The target is a Chryseobacterium secretion system C-terminal sorting domain-containing protein.

Target sequence: MAIDDLTWTCYSTLGVNESTKSVQLPIYPNPIKNSEYLYLNKKVNEILIYNSEGRLIKKSNLKSNSILINDLLKGMYFLKTENTTQKFIVN

Starting nanobody binder, numbered sequentially: QVQLQESGGGLVQAGGSLRLSCAASGSSSSPFMMGWYRQAPGKQRELVAVITSGDPDYADSVKGRFTISRDNAKNTVYLQMDSLRPEDTAVYYCNALSMSGTFEEYWGQGTQVTVSS

This is the structural model for those sequences.
Amino acid sequence: MAIDDLTWTCYSTLGVNESTKSVQLPIYPNPIKNSEYLYLNKKVNEILIYNSEGRLIKKSNLKSNSILINDLLKGMYFLKTENTTQKFIVN
Amino acid sequence: QVQLQESGGGLVQAGGSLRLSCAASGSSSSPFMMGWYRQAPGKQRELVAVITSGDPDYADSVKGRFTISRDNAKNTVYLQMDSLRPEDTAVYYCNALSMSGTFEEYWGQGTQVTVSS
């Protein structure tokens, strides 16, 4: 297993490699409060945030490693990038 | 365990169409979110389209040419690709997010799409 600050690569055991995942360090803080920045541990080209009902609530096309969380209802959200999707909580 | 199987890739002339399919198996419920990513040689992977319970979302580069849809009875997501261009040449990966039990993200093995000029 190769480890760095931003991305982990894991490999399957014997004989089957059904998928290869790029393991990302968790976004933080999680939980997060409104008026705080959510940090992604590396720059990404696009950030999409979905609420727990699957509706897109925020989109940013700025290359960034952070995004301001503001005016969101308390609850569970999903942050999707070109690399992966991660869950976070607004409380 | 959810398994994703892509199909429908191939070689097509510019201006042509292809329809990709991705069947999800190994789960008793439809994934919460499904989508398509693509990766051209030497480039970073990019999001192409996402479908949830709301309206679909598309990358700007494919908006108006590609249509994502799903058939929940078959646990299958489709990508209809029209007006194909050589720059659409890439390996296309199906992606799914399951919320049954634990939060888990799944990826397919990929299907090659090659658009010749």
């Amino acid at each position: 297993m190769a480890i760095d600050d931003l991305t982990w690569t894991c490999y399957s055991t014997l004989g089957v490699n059904e998928s290869t995942k790029s393991v990302q360090l968790p976004i933080y803080p999680n939980p997060i409060k409104n008026s705080e920045y959510l940090y992604l541990n590396k720059k990404v080209n696009e950030i999409l945030i979905y609420n727990s009902e699957g509706r897109l609530i925020k989109k940013s096309n700025l290359k960034s490693n952070s995004i301001l969380i503001n005016d969101l209802l308390k609850g569970m959200y999903f942050l999707k990038t070109e690399n992966t999707t991660q869950k976070f909580i607004v409380n | 365990q959810v398994q994703l199987q892509e199909s429908g890739g191939g070689l097509v002339q510019a201006g042509g169409s292809l329809r990709l399919s991705c069947a999800a198996s190994g789960s008793s419920s439809s994934p919460f979110m499904m989508g398509w990513y693509r990766q051209a040689p030497g480039k970073q992977r990019e999001l192409v389209a996402v479908i949830t319970s709301g309206d679909p979302d598309y990358a700007d580069s494919v908006k108006g040419r590609f249509t994502i849809s799903r058939d929940n009875a078959k646990n299958t997501v489709y990508l209809q690709m029209d007006s194909l261009r050589p720059e659409d040449t890439a390996v296309y990966y199906c992606n799914a997010l399951s919320m049954s039990g634990t939060f888990e993200e799944y990826w397919g093995q990929g299907t090659q799409v090659t658009v010749s000029s």

All structures and binding changes here are computed predictions, not laboratory measurements.

Is the binder with threonine 52 to tyrosine and asparagine 95 to tyrosine predicted to bind more tightly than the starting design? No; predicted binding is far weaker, and the start remains the current lead. Its Thr52, in CDR2, rests against target Tyr50 and hydrogen-bonds to the target's Gly54 backbone, while framework Asn95 hydrogen-bonds to target Lys80. The variant cannot be placed reliably. Tyrosine may be too bulky, but neither substitution can be blamed individually.

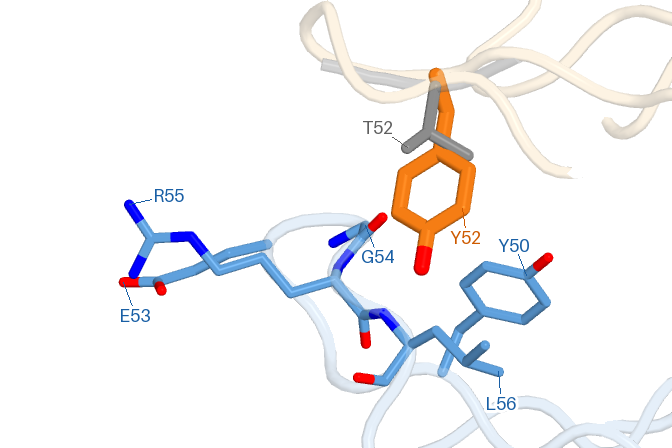
Threonine 52 to tyrosine, overlaid on the earlier pose near target Tyr50 and Gly54, with the old side chain gray, the new orange and target residues blue. Only one of the repeated predictions is pictured each time, with dashes for its possible hydrogen bonds; only those that persist from model to model count as bonds in the text.

Does glycine 54 to leucine in the binder bring about stronger predicted binding? Yes, and this variant becomes the current lead. The glycine only grazes the target's own Gly54, whereas leucine lies against target Arg55. That added packing plausibly outweighs the loss of a hydrogen bond from binder Ser53 to the target's Glu53 backbone.

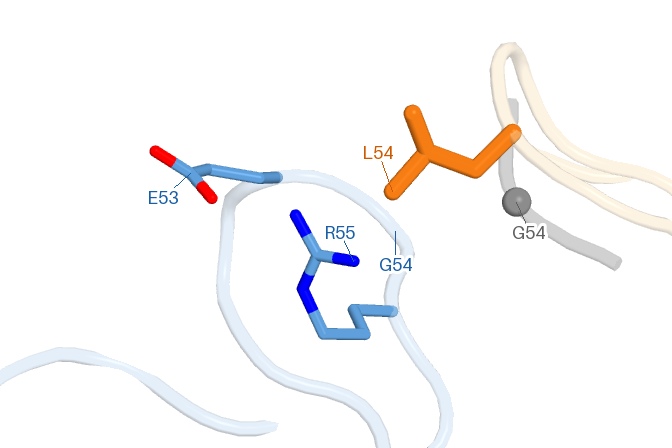
Binder glycine 54 to leucine, beside target Glu53, Gly54 and Arg55.

Is predicted binding preserved, improved or reduced following methionine 33 to tyrosine? It is greatly reduced, so methionine stays. This CDR1 side chain nestles against target Tyr50 and Lys80, and with tyrosine no dependable binding arrangement emerges. A rigid ring may not fit where a flexible chain does.

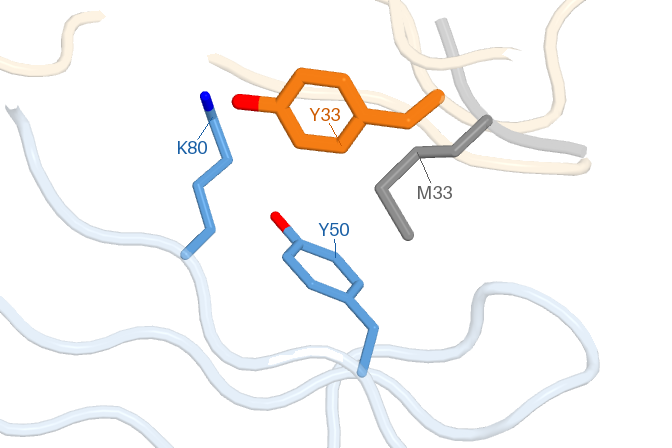
Methionine 33 to tyrosine, with target Tyr50 and Lys80.

Do leucine 54 to tyrosine and glutamate 105 to glutamine give the target a stronger partner? No, a weaker one is predicted, and both are dropped. In the current lead, Leu54 touches target Arg55, while Glu105 in CDR3 forms a salt bridge with target Lys80 and hydrogen bonds with target Thr84 and Thr85. Removing that charge could be costly, but the variant's pose is uncertain and the tyrosine may also contribute.

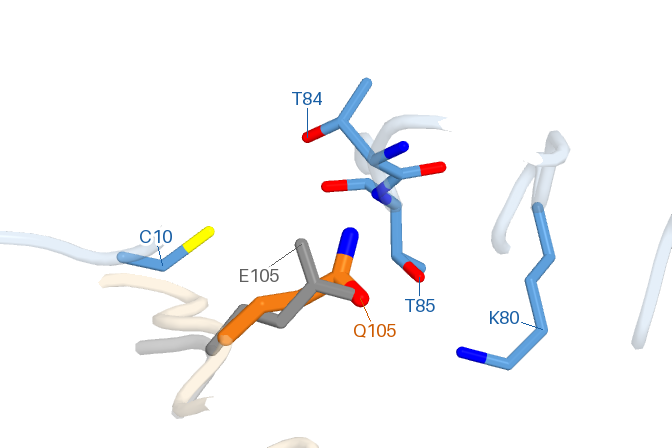
Glutamate 105 to glutamine, overlaid on the earlier pose near target Lys80, Thr84 and Thr85.

Are aspartate 57 to threonine and tyrosine 106 to proline likely to hurt the interaction? Yes, predicted binding falls sharply, and the current lead stands. Binder Asp57 hydrogen-bonds to target Tyr50 and touches target Leu56; binder Tyr106 has no lasting contact. The variant has no trustworthy pose, but proline restricts the backbone and could disturb the neighbouring binder Glu105.

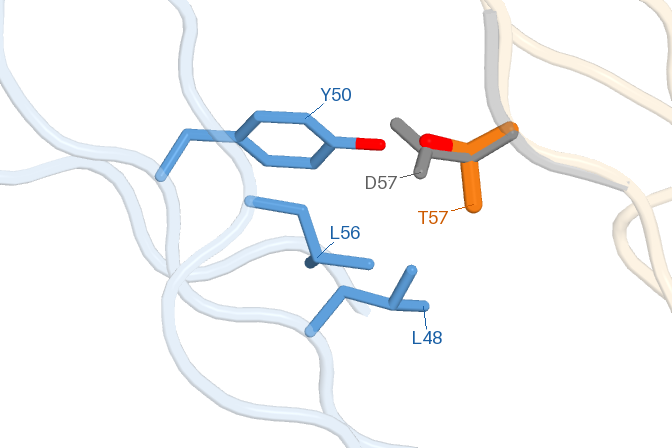
Aspartate 57 to threonine, overlaid on the earlier pose near target Leu48, Tyr50 and Leu56.

Would proline 56 to isoleucine with aspartate 57 to threonine leave the nanobody binding any differently? Yes, it is predicted to bind more strongly, and both are carried forward. Binder Thr57 keeps the hydrogen bond to target Tyr50 and leans on target Leu48, while position 56 makes no steady contact either way. The pose shifts: binder Asp55 gains contact with target Arg55 and a hydrogen bond to the target's Leu56 backbone, while binder Glu105 loses its bond to target Thr84. Since Thr57 is tolerated here, the previous step's decline probably involves Pro106.

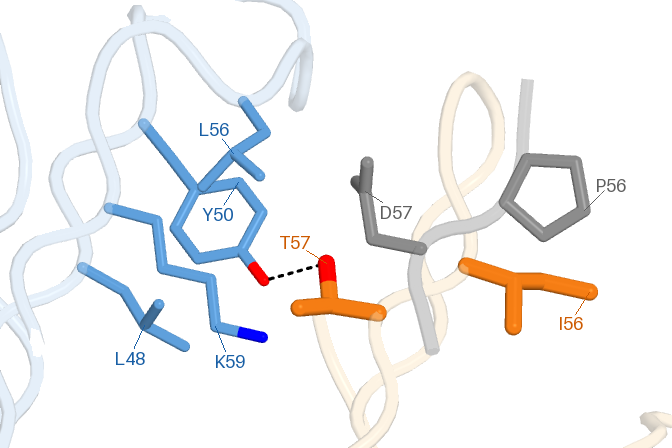
Aspartate 57 to threonine and proline 56 to isoleucine, with target Leu48, Tyr50, Leu56 and Lys59.

Does a variant with aspartate 55 to arginine, threonine 57 to asparagine and asparagine 95 to glutamine bind more tightly than the current lead? No; modelled binding is much weaker, and none is kept. The replaced residues hydrogen-bond to the target at the Leu56 backbone, Tyr50 and Lys80, respectively. An arginine beside target Arg55 might be repelled, though without a reliable pose the cause stays open.

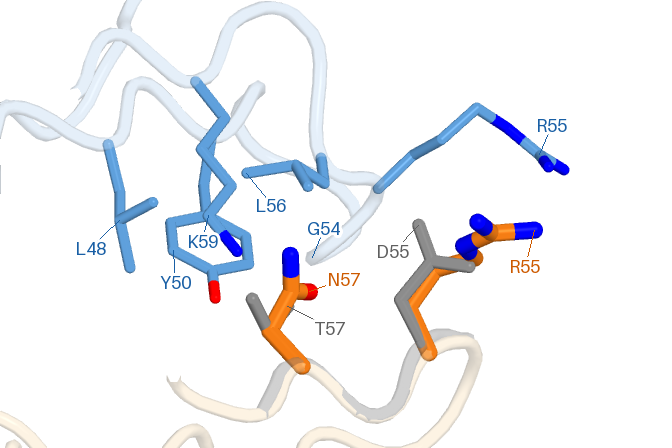
Threonine 57 to asparagine and aspartate 55 to arginine, overlaid on the earlier pose near target Tyr50, Arg55 and Leu56.

Do threonine 52 to glycine and glutamate 104 to leucine bring about stronger binding? No, predicted binding weakens greatly, and both are discarded. The variant's placement is unclear. Binder Glu104 has no stable contact, so the likelier cause is removal of the Thr52 side chain that meets target Tyr50 and Gly54.

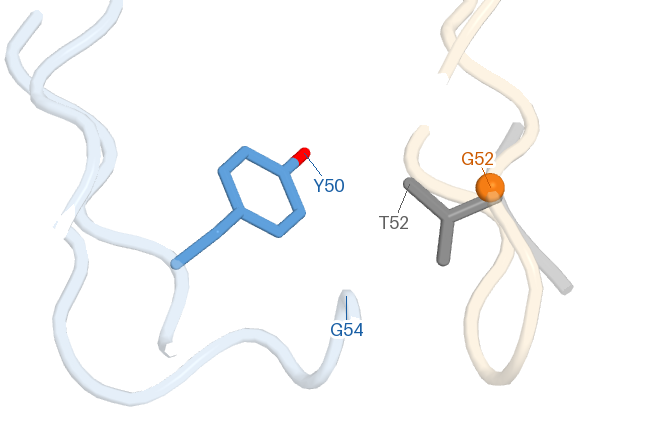
Threonine 52 to glycine, with target Tyr50 and Gly54.

Is predicted binding preserved, improved or reduced following phenylalanine 103 to glycine and glutamate 104 to glycine? It is roughly preserved, and the current lead stays. Binder Phe103 lies against target Phe78, Thr85 and Gln86, whereas neither glycine holds a contact. The contacts do not explain why losing the ring costs so little.

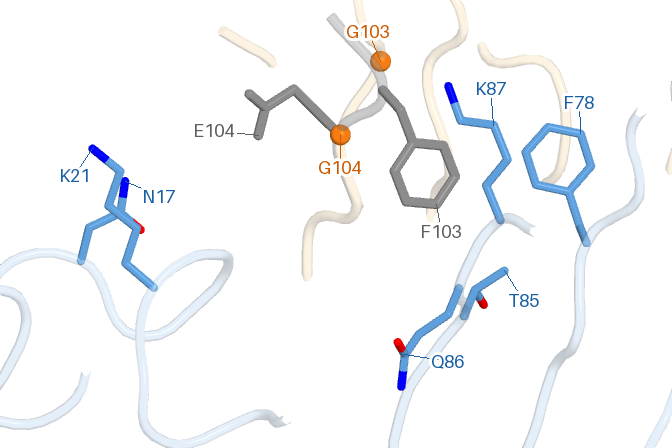
Phenylalanine 103 to glycine and glutamate 104 to glycine, with target Phe78, Thr85 and Gln86.

Would threonine 52 to asparagine and phenylalanine 103 to histidine give the target a stronger partner? No, a far weaker one is predicted, and neither is adopted. Binder Asn52 keeps the bond to the target's Gly54 backbone but loses target Tyr50, and binder His103 only brushes target Phe78 and Lys87. Against target Lys80, binder Leu47 replaces Met33. Because the previous step tolerates losing Phe103, suspicion falls more on position 52.

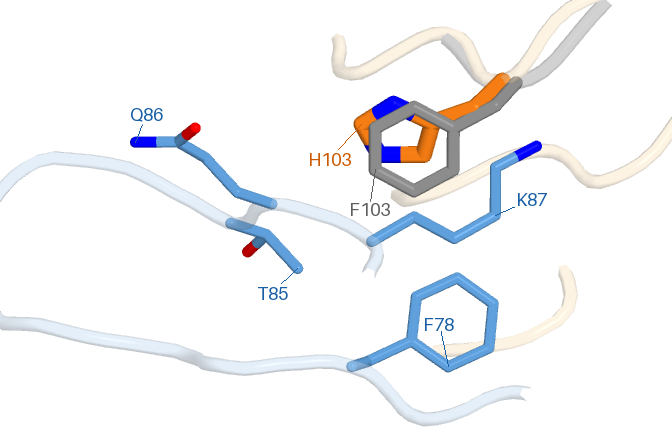
Phenylalanine 103 to histidine, with target Phe78, Thr85, Gln86 and Lys87.

Is aspartate 55 to asparagine likely to hurt the interaction? Yes, binding is expected to weaken, so aspartate stays. Both residues touch target Arg55 and Leu56 and hydrogen-bond to the latter's backbone. With contacts unchanged, the likely difference is the negative charge, which complements the target's arginine.

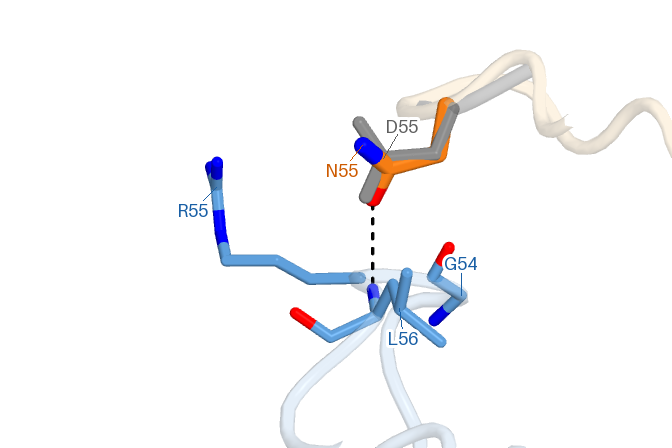
Binder aspartate 55 to asparagine, with target Gly54, Arg55 and Leu56.

Would threonine 52 to asparagine with glutamate 104 to tyrosine make the nanobody bind any differently? Yes, far more weakly in the prediction, so the current lead is unchanged. Binder Tyr104, Gln44 and Leu47 gain contacts with target Lys21, Glu82 and Lys80, respectively. However, binder Asn52 again misses target Tyr50, and binder Phe32 and Leu97 lose target Ser52 and Phe78. The repeated decline suggests that a hydrogen bond alone is not enough at position 52.

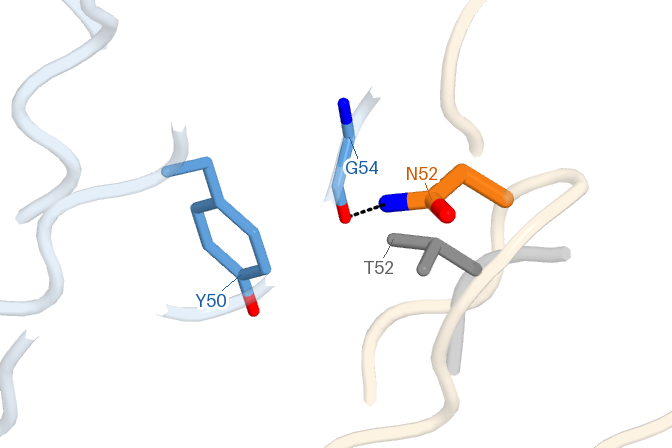
Threonine 52 to asparagine, with target Tyr50 and Gly54.

Does the variant with serine 98 to alanine and phenylalanine 103 to tyrosine bind more tightly? Yes, tighter binding is predicted, and it becomes the current lead. Binder Tyr103 stays on target Phe78 and trades target Thr85 and Gln86 for Met76, while binder Met99 leaves Phe78. Position 98 has no persistent contact before or after. The ring's more hydrophobic partners may help, but so might an indirect effect of alanine on CDR3.

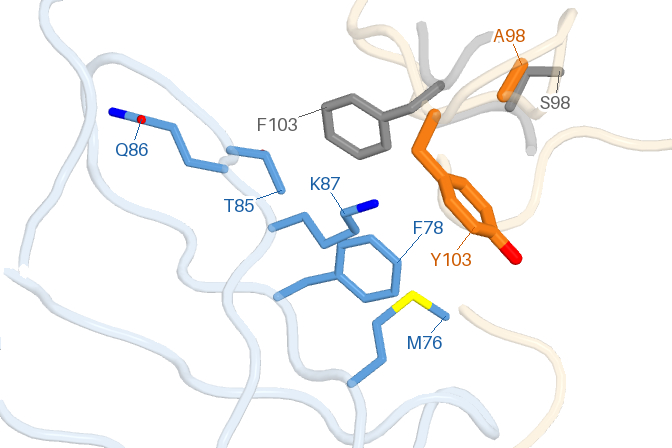
Phenylalanine 103 to tyrosine and serine 98 to alanine, with target Met76, Phe78, Thr85 and Gln86.

Do threonine 57 to aspartate, leucine 97 to asparagine and tyrosine 103 to phenylalanine bring about stronger binding? Yes, computed binding strengthens, and all three enter the current lead. Binder Asp57 gives up threonine's bond to target Tyr50 but forms a salt bridge with target Lys59, which the starting aspartate lacks; the earlier shift in pose may allow this. Binder Asn97 exchanges contact with target Phe78 for a hydrogen bond to target Lys80, and binder Phe103 covers target Phe78, Thr85, Gln86 and Lys87.

Elsewhere, binder Leu47 and Met99 gain target Lys80 and Met76, while binder Phe32 leaves target Ser52, Glu53 and Gly54. Giving both lysines new polar partners is a plausible benefit, although this step isolates no substitution.

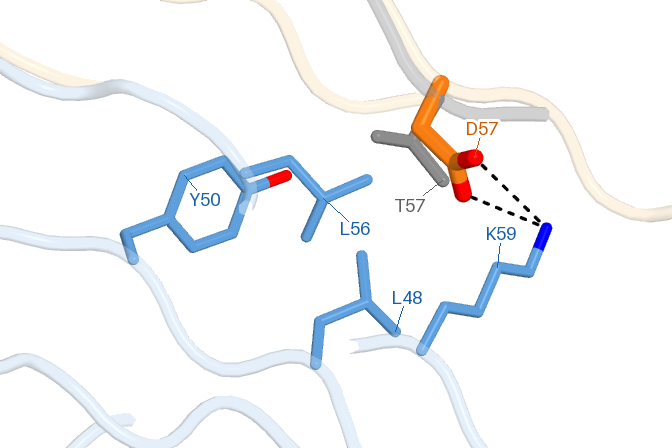
Threonine 57 to aspartate, with target Leu48, Tyr50, Leu56 and Lys59.

Is predicted binding preserved, improved or reduced following phenylalanine 32 to tyrosine and tyrosine 106 to threonine? It is sharply reduced, and both are set aside. Binder Phe32 sits against target Phe78, but Tyr32 has no consistent contact, nor does either residue at 106. As the pose shifts, binder Asn97 gains a hydrogen bond to target Thr85, while binder Phe103 and Glu105 lose packing against target Lys87 and Thr85. The added hydroxyl may suit this hydrophobic spot poorly, or Thr106 may unsettle CDR3.

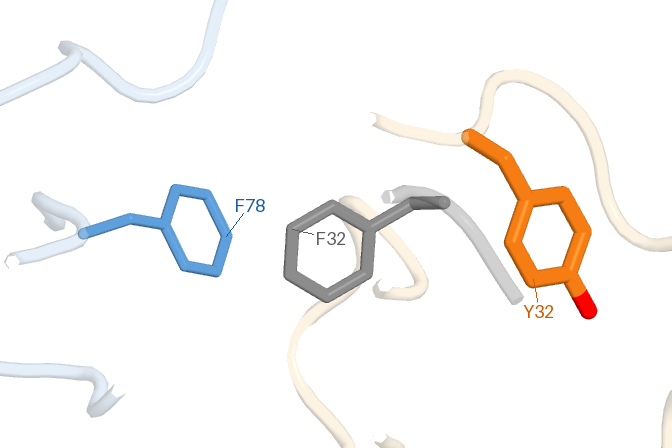
Phenylalanine 32 to tyrosine, with target Phe78.

Do threonine 52 to valine and tyrosine 106 to tryptophan give the target a stronger partner? No, a much weaker one is predicted, and the current lead stands. Valine mimics threonine's shape and still touches target Tyr50 and Gly54, but lacks the hydroxyl for the backbone hydrogen bond. Binder Trp106 reaches target Ser19, Thr20 and Lys21, and its neighbours reach target Ser22. Meanwhile, binder Met33 loses target Lys80, and binder Leu54 loses target Glu53 and Gly54. The missing hydroxyl is a plausible cause, though tryptophan may share responsibility.

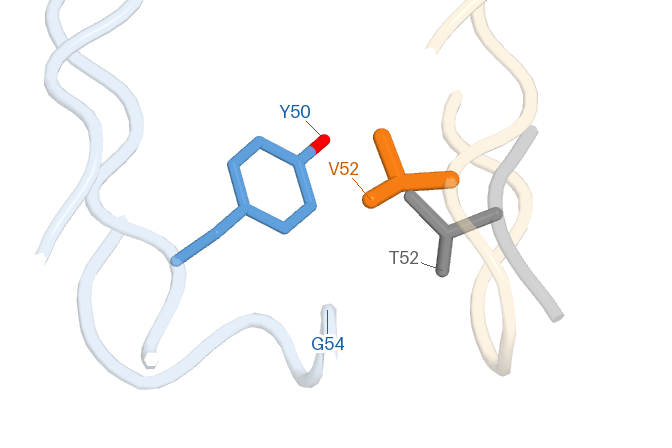
Threonine 52 to valine, with target Tyr50 and Gly54.

The best design overall carries glycine 54 to leucine, proline 56 to isoleucine, leucine 97 to asparagine and serine 98 to alanine. Its interface is confidently modelled, and its predicted binding is far stronger than the start's.

Final sequence: QVQLQESGGGLVQAGGSLRLSCAASGSSSSPFMMGWYRQAPGKQRELVAVITSLDIDYADSVKGRFTISRDNAKNTVYLQMDSLRPEDTAVYYCNANAMSGTFEEYWGQGTQVTVSS

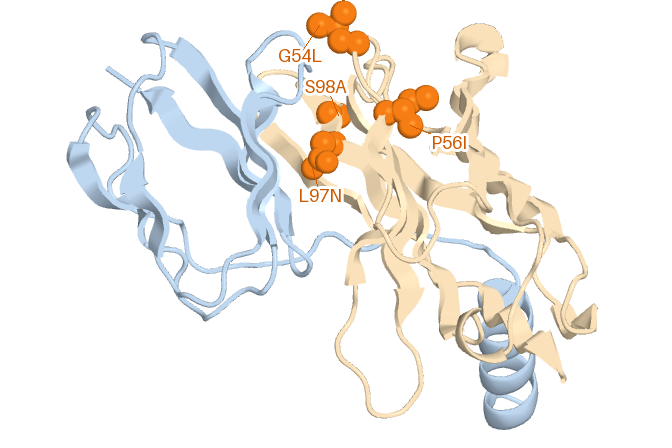
The final complex, with the target pale blue, the binder pale orange and side chains that differ from the start as orange spheres.

The predictions favor a CDR2 that fits closely against the target from Leu48 to Lys59. At binder position 52 they favor threonine, which both packs against target Tyr50 and hydrogen-bonds to the target's Gly54 backbone. Every variant replacing it fares far worse, though each carries another substitution too. They also favor leucine at 54 and a negative charge at 55, both beside target Arg55. With Ile56 present, position 57 accepts threonine or aspartate, the latter pairing with target Lys59 in the best design.

Around target Lys80, the favored binder offers flexible, hydrophobic Met33 and hydrogen bonds from Tyr37, Asn95 and Asn97, with Glu105 bonding to nearby target Thr84 and Thr85. Binder Phe32 and Phe103 cover target Phe78, although position 103 appears more forgiving.

The predictions argue directly against tyrosine at binder position 33 and neutral asparagine at 55. Less certainly, because the substitutions come in combination, they discourage tyrosine at 32, larger residues at 95, glutamine at 105 and replacing Tyr106. Extra contacts around target Lys21 do not rescue designs that lose central ones.